Engineer: The target is the SpoOB alpha-helical domain-containing protein from Clostridium.

Target sequence: MRHLRQRNLKIITEIMNYLLKIGCEKIHLDYFVEHDNLNINFSCLVENLDEKSISNMKTLLSIPRRYDMEEYYWELTGDDDLDTELSLVGMMVDHVDIYYTNNNLKIHLKRLI

Starting minibinder sequence: MSVKEKLKKLVKKLISGKGEYKIGQEDLKEVKNLTDEAVEEGITEEEINEIIEEAEKAHKKAKTKQRIGEILAIILILKVGLEQVKKLNQ

Computed backbone of the complex, before any changes:
Amino acid sequence: MRHLRQRNLKIITEIMNYLLKIGCEKIHLDYFVEHDNLNINFSCLVENLDEKSISNMKTLLSIPRRYDMEEYYWELTGDDDLDTELSLVGMMVDHVDIYYTNNNLKIHLKRLI
Amino acid sequence: MSVKEKLKKLVKKLISGKGEYKIGQEDLKEVKNLTDEAVEEGITEEEINEIIEEAEKAHKKAKTKQRIGEILAIILILKVGLEQVKKLNQ
Repeated sequence: MRHLRQRNLKIITEIMNYLLKIGCEKIHLDYFVEHDNLNINFSCLVENLDEKSISNMKTLLSIPRRYDMEEYYWELTGDDDLDTELSLVGMMVDHVDIYYTNNNLKIHLKRLI
Repeated sequence: MSVKEKLKKLVKKLISGKGEYKIGQEDLKEVKNLTDEAVEEGITEEEINEIIEEAEKAHKKAKTKQRIGEILAIILILKVGLEQVKKLNQ
């Protein structure tokens, strides 16, 4: 796999861009590898996310990972529609959990490496 | 028919399937080949963006994770083509 560190940073950048566009504040990131899984865990403050927005995030981030498409993803500059960018990240990860309580949004991503 | 017209027609066919047509690996290979050929033949940023916008509309309307992923794969291939066109214009 070529440019592995840059590929992981692209995923982080795209989620960060998404969070900033929806008005997230105080964004925290935990980044670590555990048993061959890269964990990318975001936590942030954001008001008034409705259930449709949460459902949409879950749907787009939960699309099946496609290893055959990864080479195409790394060539993008990330200047795109929000739903498209979110689903592209979803295509690159194995698992997602999303929690929203008390204006705190948490997005936990796992990518088998 | 020109390469870019063949590309537009193929993409429209693939994204307009109403849940019964499964976009397979051979379809994606054909999209990739036509996209590369269209870039070589001089497709403009505007022309390829029009195709991408149609696919993005279909992506937003897709109801299943499978269909979302299928349309997204087409979009991804087209966006790589757009990046190649942008590099040629620099």

Analyst: All structures and outcomes here are computed predictions, plausible but unverified by measurement.

Engineer: Would a binder carrying Leu28Val and Lys65Arg bind less well than the starting design?

Analyst: Yes, it is predicted to bind less well. The binder's Lys65 rests against target Ser62 and Ile63, while arginine keeps only Ser62. Val28 merely grazes the target. Elsewhere, binder His59 loses its hydrogen bond to target Ser87, and binder Lys60 its salt bridge to target Asp81. Those losses may matter, but neither edit can be blamed alone.

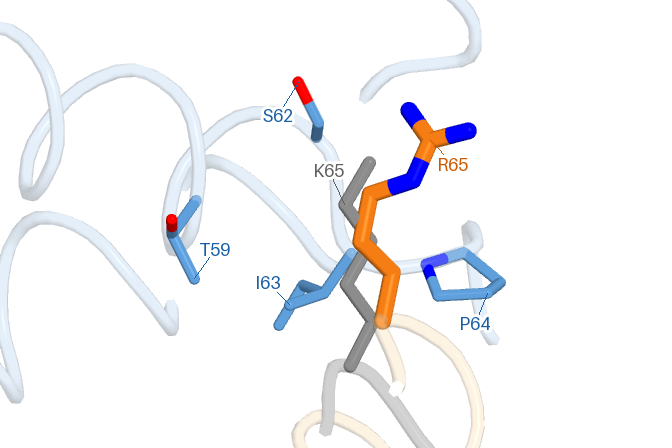
Lys65Arg is shown with the old side chain gray, the new one orange, and target Thr59, Ser62, Ile63 and Pro64 blue. Each close-up shows one of several predicted models, with close polar atoms joined by dashes; a bond that most other predictions lack is treated as absent in the text.

Engineer: Do Ile77Asn and Glu83Ser strengthen the binder's hold?

Analyst: No, predicted binding gets far weaker. Binder Ile77 lies against target Met69 and Tyr72, and binder Glu83 hydrogen-bonds to target Thr77. Asparagine may be too polar for that greasy patch, or serine too short, but the variant cannot be placed reliably on the target.

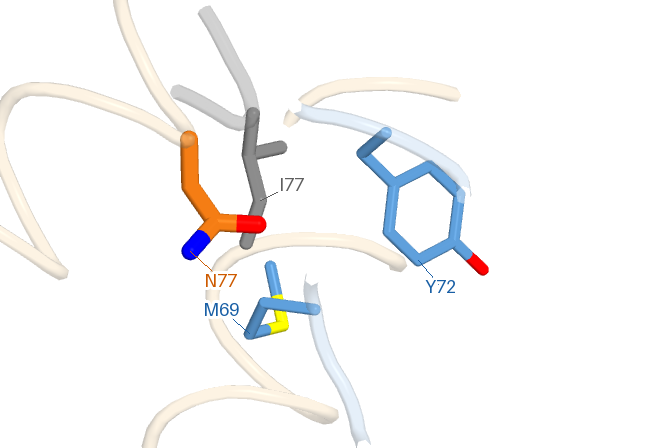
Ile77Asn is shown beside target Met69 and Tyr72.

Engineer: Do Lys32Leu and Glu83Ala hurt binding?

Analyst: Yes, they are expected to hurt it badly. Binder Lys32 normally leans on target Tyr72, and alanine at 83 has no side-chain group to bond with target Thr77. No dependable bound arrangement emerges, and either edit could be responsible.

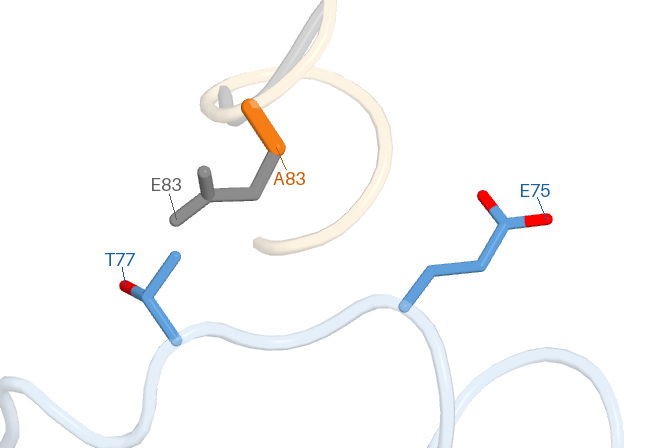
Glu83Ala is shown near target Glu75 and Thr77, with the variant laid onto the earlier design's pose.

Engineer: Tell me whether Lys65Glu leaves binding better or worse.

Analyst: Worse, by prediction, so the starting sequence remains the working design. Lysine's packing against target Ser62 and Ile63 gives way to glancing contact with Ser62 and Pro64, and binder Lys60 loses its bridge to target Asp81. The shorter glutamate probably covers this surface less well.

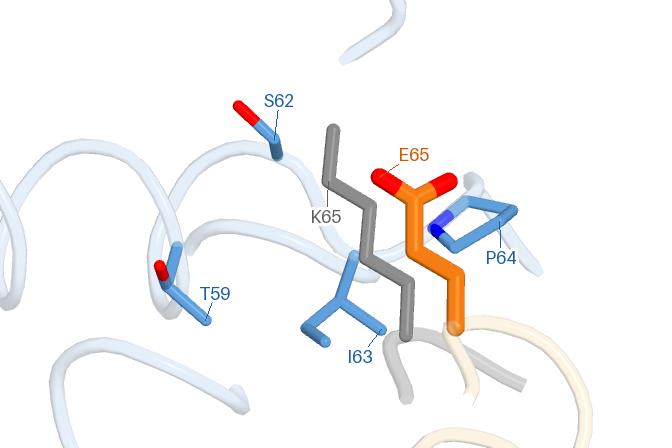
Lys65Glu is shown with target Thr59, Ser62, Ile63 and Pro64.

Engineer: Evaluate Leu28Ile against the working design.

Analyst: It is predicted to outperform it, and is carried forward. Leucine, on the binder's second helix, only brushes target Arg66, while isoleucine also brushes Met69. Binder Glu56 no longer sits near the like charge of target Asp80, which may help, though such small changes don't clearly explain the gain.

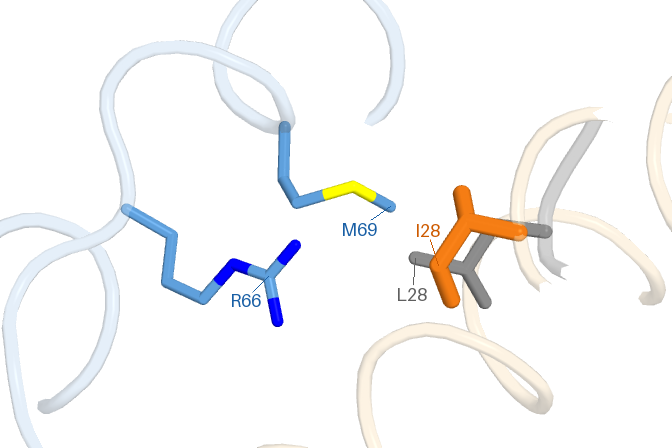
Leu28Ile is shown beside target Arg66 and Met69.

Engineer: What is your best estimate for Lys79Asn: does it strengthen, weaken or preserve binding?

Analyst: It weakens it greatly, by this estimate. Lys79, on the binder's fourth helix, lies against target Leu76 and forms a salt bridge with target Asp80. Asparagine lacks both the reach and the charge, which may be why no convincing complex is found.

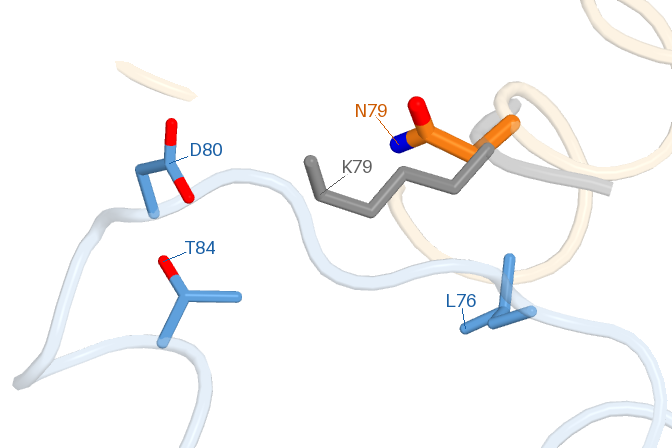
Lys79Asn is shown with target Leu76, Asp80 and Thr84.

Engineer: Would the variant with Asp36Lys and His59Gln bind less well than the working design?

Analyst: Yes, far less well in the model. Binder position 36 makes no lasting contact either way. Binder His59 touches target Asp83 and hydrogen-bonds to Ser87, and glutamine does neither. Binder Lys60 also loses its bridges to target Asp81 and Asp83. That points toward His59Gln, though this step doesn't isolate it.

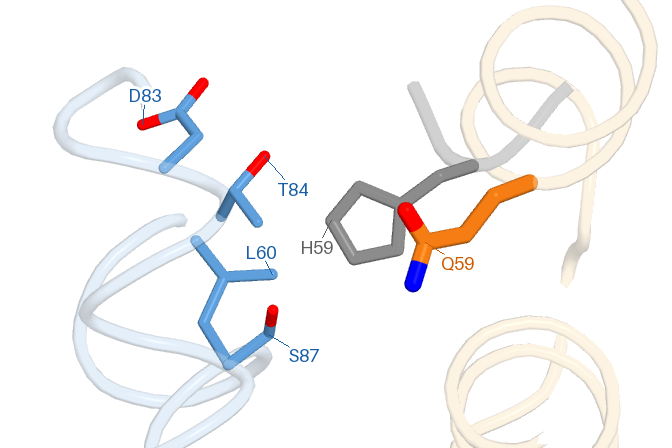
His59Gln is shown with target Leu60, Asp83, Thr84 and Ser87.

Engineer: Do His59Phe and Ile68Met strengthen the hold on the target?

Analyst: Yes, predicted binding strengthens, and both join the working design. Phe59, on the binder's third helix, gives up histidine's hydrogen bond and settles against target Leu60, Ile63 and Ser87. Met68, on the fourth, keeps isoleucine's contact with target Ile63 and adds Thr59. Binder Leu72 now reaches Ile63 too. The wider nonpolar packing seems to outweigh the loss of binder Lys60's salt bridges, with credit going to the pair.

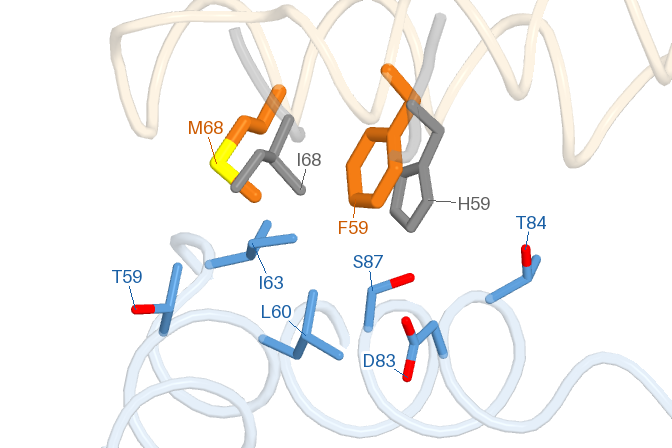
His59Phe and Ile68Met are shown with target Thr59, Leu60, Ile63, Asp83, Thr84 and Ser87.

Engineer: Does Gln25Glu hurt binding?

Analyst: No, computed binding is essentially unchanged, and the edit is not kept. Binder Gln25 hydrogen-bonds to target Asp68 in the starting design, but has no stable partner in the working design. Nor does glutamate, which may be why the added charge is tolerated.

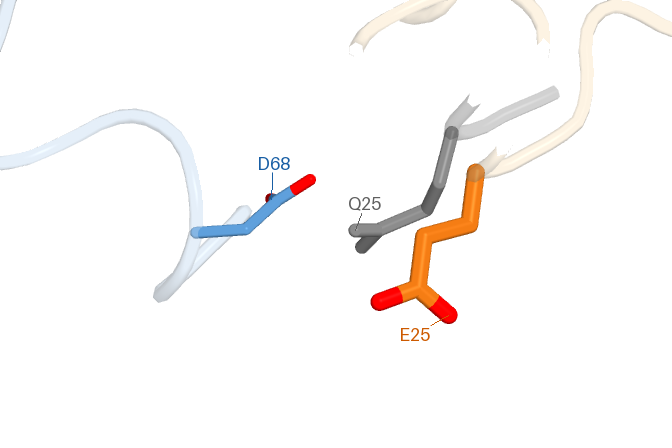
Gln25Glu is shown with target Asp68.

Engineer: Does Leu72Ala leave the binder better or worse off?

Analyst: Far worse, the model predicts. Binder Leu72 nestles among target Ile63, Ser87, Leu88 and Met91, whereas alanine reaches only Met91. Trimming it to a methyl group probably leaves a hollow in a largely hydrophobic patch.

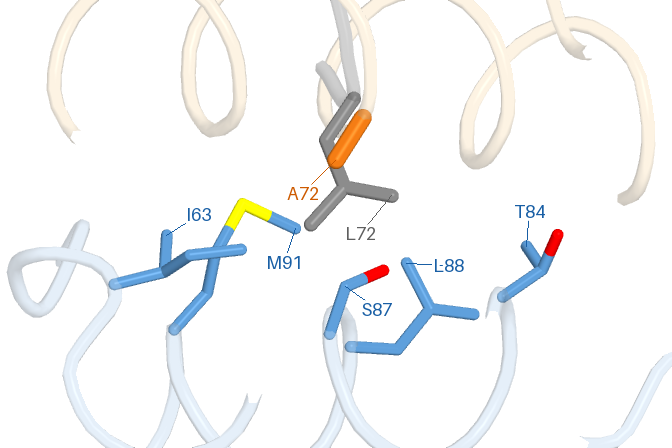
Leu72Ala is shown among target Ile63, Thr84, Ser87, Leu88 and Met91.

Engineer: How does Leu72Val compare with the working design?

Analyst: It is predicted to underperform it, so leucine stays. Valine retains target Ser87, Leu88 and Met91 but misses Ile63. The penalty is milder than alanine's, suggesting that the site rewards a side chain long enough to span it.

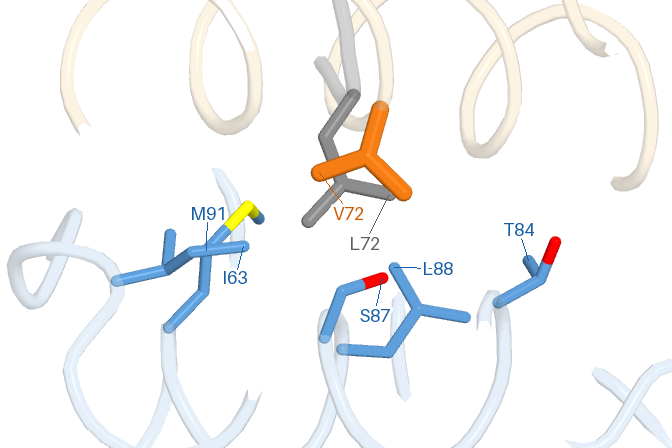
Leu72Val is shown among target Ile63, Thr84, Ser87, Leu88 and Met91.

Engineer: Would you estimate that Met68Gly strengthens, weakens or preserves binding?

Analyst: It weakens it sharply, by this estimate. Methionine covers target Thr59 and Ile63, while glycine scarcely meets Ile63, and binder Phe59 loses target Leu60. Besides removing packing, glycine may loosen the binder's helix.

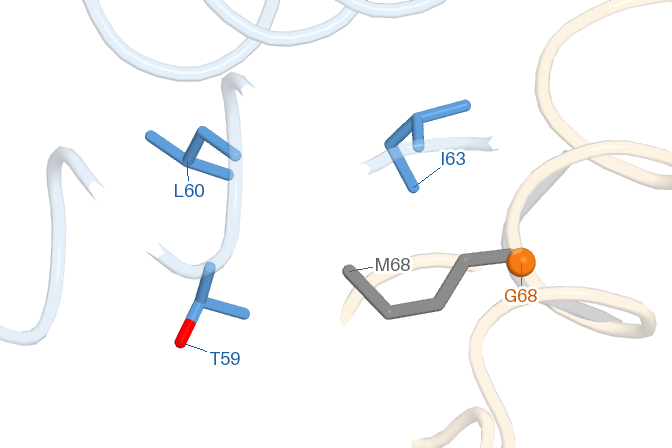
Met68Gly is shown beside target Thr59, Leu60 and Ile63.

Engineer: Would a variant with Ala73Val and Leu76Phe bind less well?

Analyst: Yes, it is expected to bind far less well. The binder's Leu76 is surrounded by target Met69, Tyr72, Tyr73, Leu76 and Leu88, and its Ala73 sits against target Met69. Both edits add bulk and may overcrowd a snug fit, but there is no trustworthy placement of the variant to confirm that.

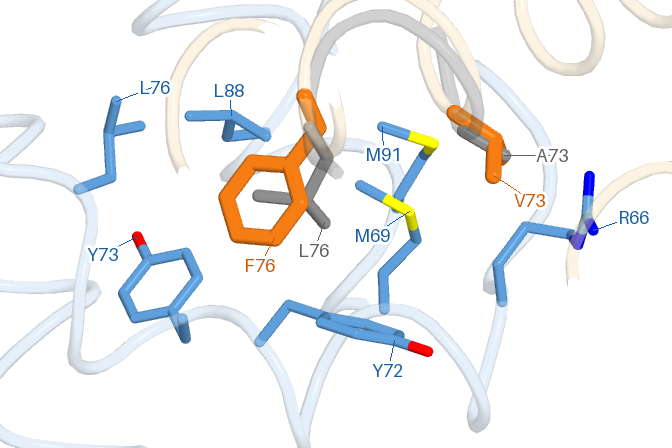
Leu76Phe and Ala73Val are shown with target residues including Met69, Tyr72, Tyr73, Leu76 and Leu88.

Engineer: Do Ala73Asp and Lys79Pro tighten the binder's grip?

Analyst: No, modelled binding gets much weaker, and the binder sits differently. Binder Ala73 contacts target Met69, whereas aspartate only skims target Ser87. Binder Lys79, which in the working design bridges to target Asp79 and touches Thr84, becomes a proline with no lasting contact. A charge facing a nonpolar surface and a helix-breaking residue are both plausible causes.

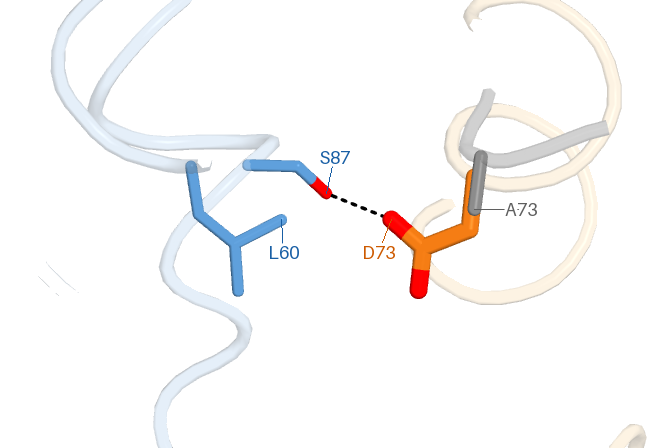
Ala73Asp is shown near target Leu60 and Ser87, with the old binder laid onto the new pose.

Engineer: Do Asn49Gln and Glu83Gln hurt binding?

Analyst: No, they are predicted to help, and both are carried forward. Binder position 49 has no stable target contact before or after. Binder Gln83 keeps glutamate's hydrogen bond to target Thr77, adds bonds to the backbone of target Glu75 and Thr77, and rests on target Leu76. An amide can donate hydrogen bonds where a carboxylate cannot, a likely explanation, although Asn49Gln may contribute.

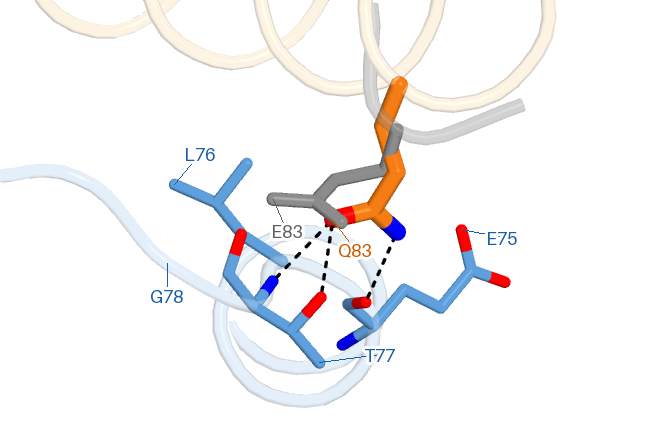
Glu83Gln is shown with target Glu75, Leu76, Thr77 and Gly78.

Engineer: Tell me whether Met68Ile leaves binding better or worse than in the working design.

Analyst: Far worse, by prediction, so methionine stays. Isoleucine holds target Ile63 but loses Thr59. Binder Phe59 also loses target Leu60 and Ile63, and binder Leu72 loses Ile63. This reversal isolates position 68, suggesting that the long, flexible methionine supports the whole cluster when Phe59 is present.

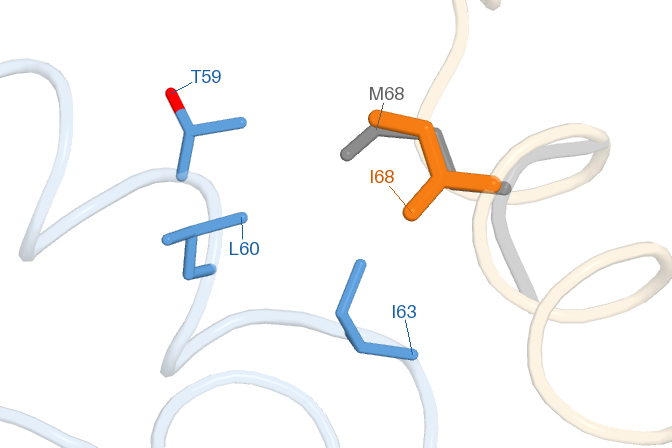
Met68Ile is shown beside target Thr59, Leu60 and Ile63.

Engineer: Which design comes out best overall?

Analyst: The one carrying Leu28Ile, Asn49Gln, His59Phe, Ile68Met and Glu83Gln. It is predicted to bind far better than the start, with a confidently modelled interface.

Its sequence is: MSVKEKLKKLVKKLISGKGEYKIGQEDIKEVKNLTDEAVEEGITEEEIQEIIEEAEKAFKKAKTKQRMGEILAIILILKVGLQQVKKLNQ

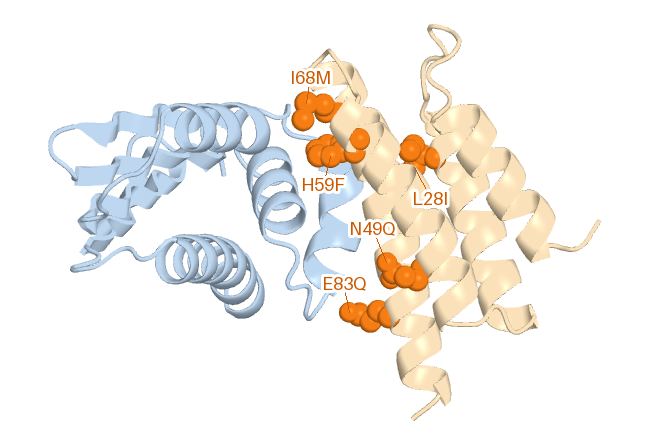
The whole final complex is shown with the target pale blue, the binder pale orange and side chains that differ from the start as orange spheres.

Engineer: What does this target want from a binder?

Analyst: The predictions favor a closely fitted hydrophobic face, mostly on the binder's fourth helix. Aromatic Phe59, long Met68 and full-sized Leu72 gather around target Ile63, with Leu72 extending to target Leu88 and Met91. Binder Ala73, Leu76, Ile77 and Val80 cover the patch around target Met69 and Tyr72, though none is tested alone. Along the target's loop, they favor a long, positive side chain at binder position 79, near target Asp79 and Asp80, and probably a neutral amide at 83 to meet the backbone. At the binder's margin, isoleucine is preferred to leucine at 28, while 25 accepts glutamine or glutamate.

They disfavor shrinking binder positions 68 or 72, isoleucine at 68, glutamate at 65 and asparagine at 79. Paired edits also warn, less certainly, against extra bulk at 73 and 76, charge at 73, a polar residue at 77, glutamine at 59, short side chains at 83 and proline within the binding helix.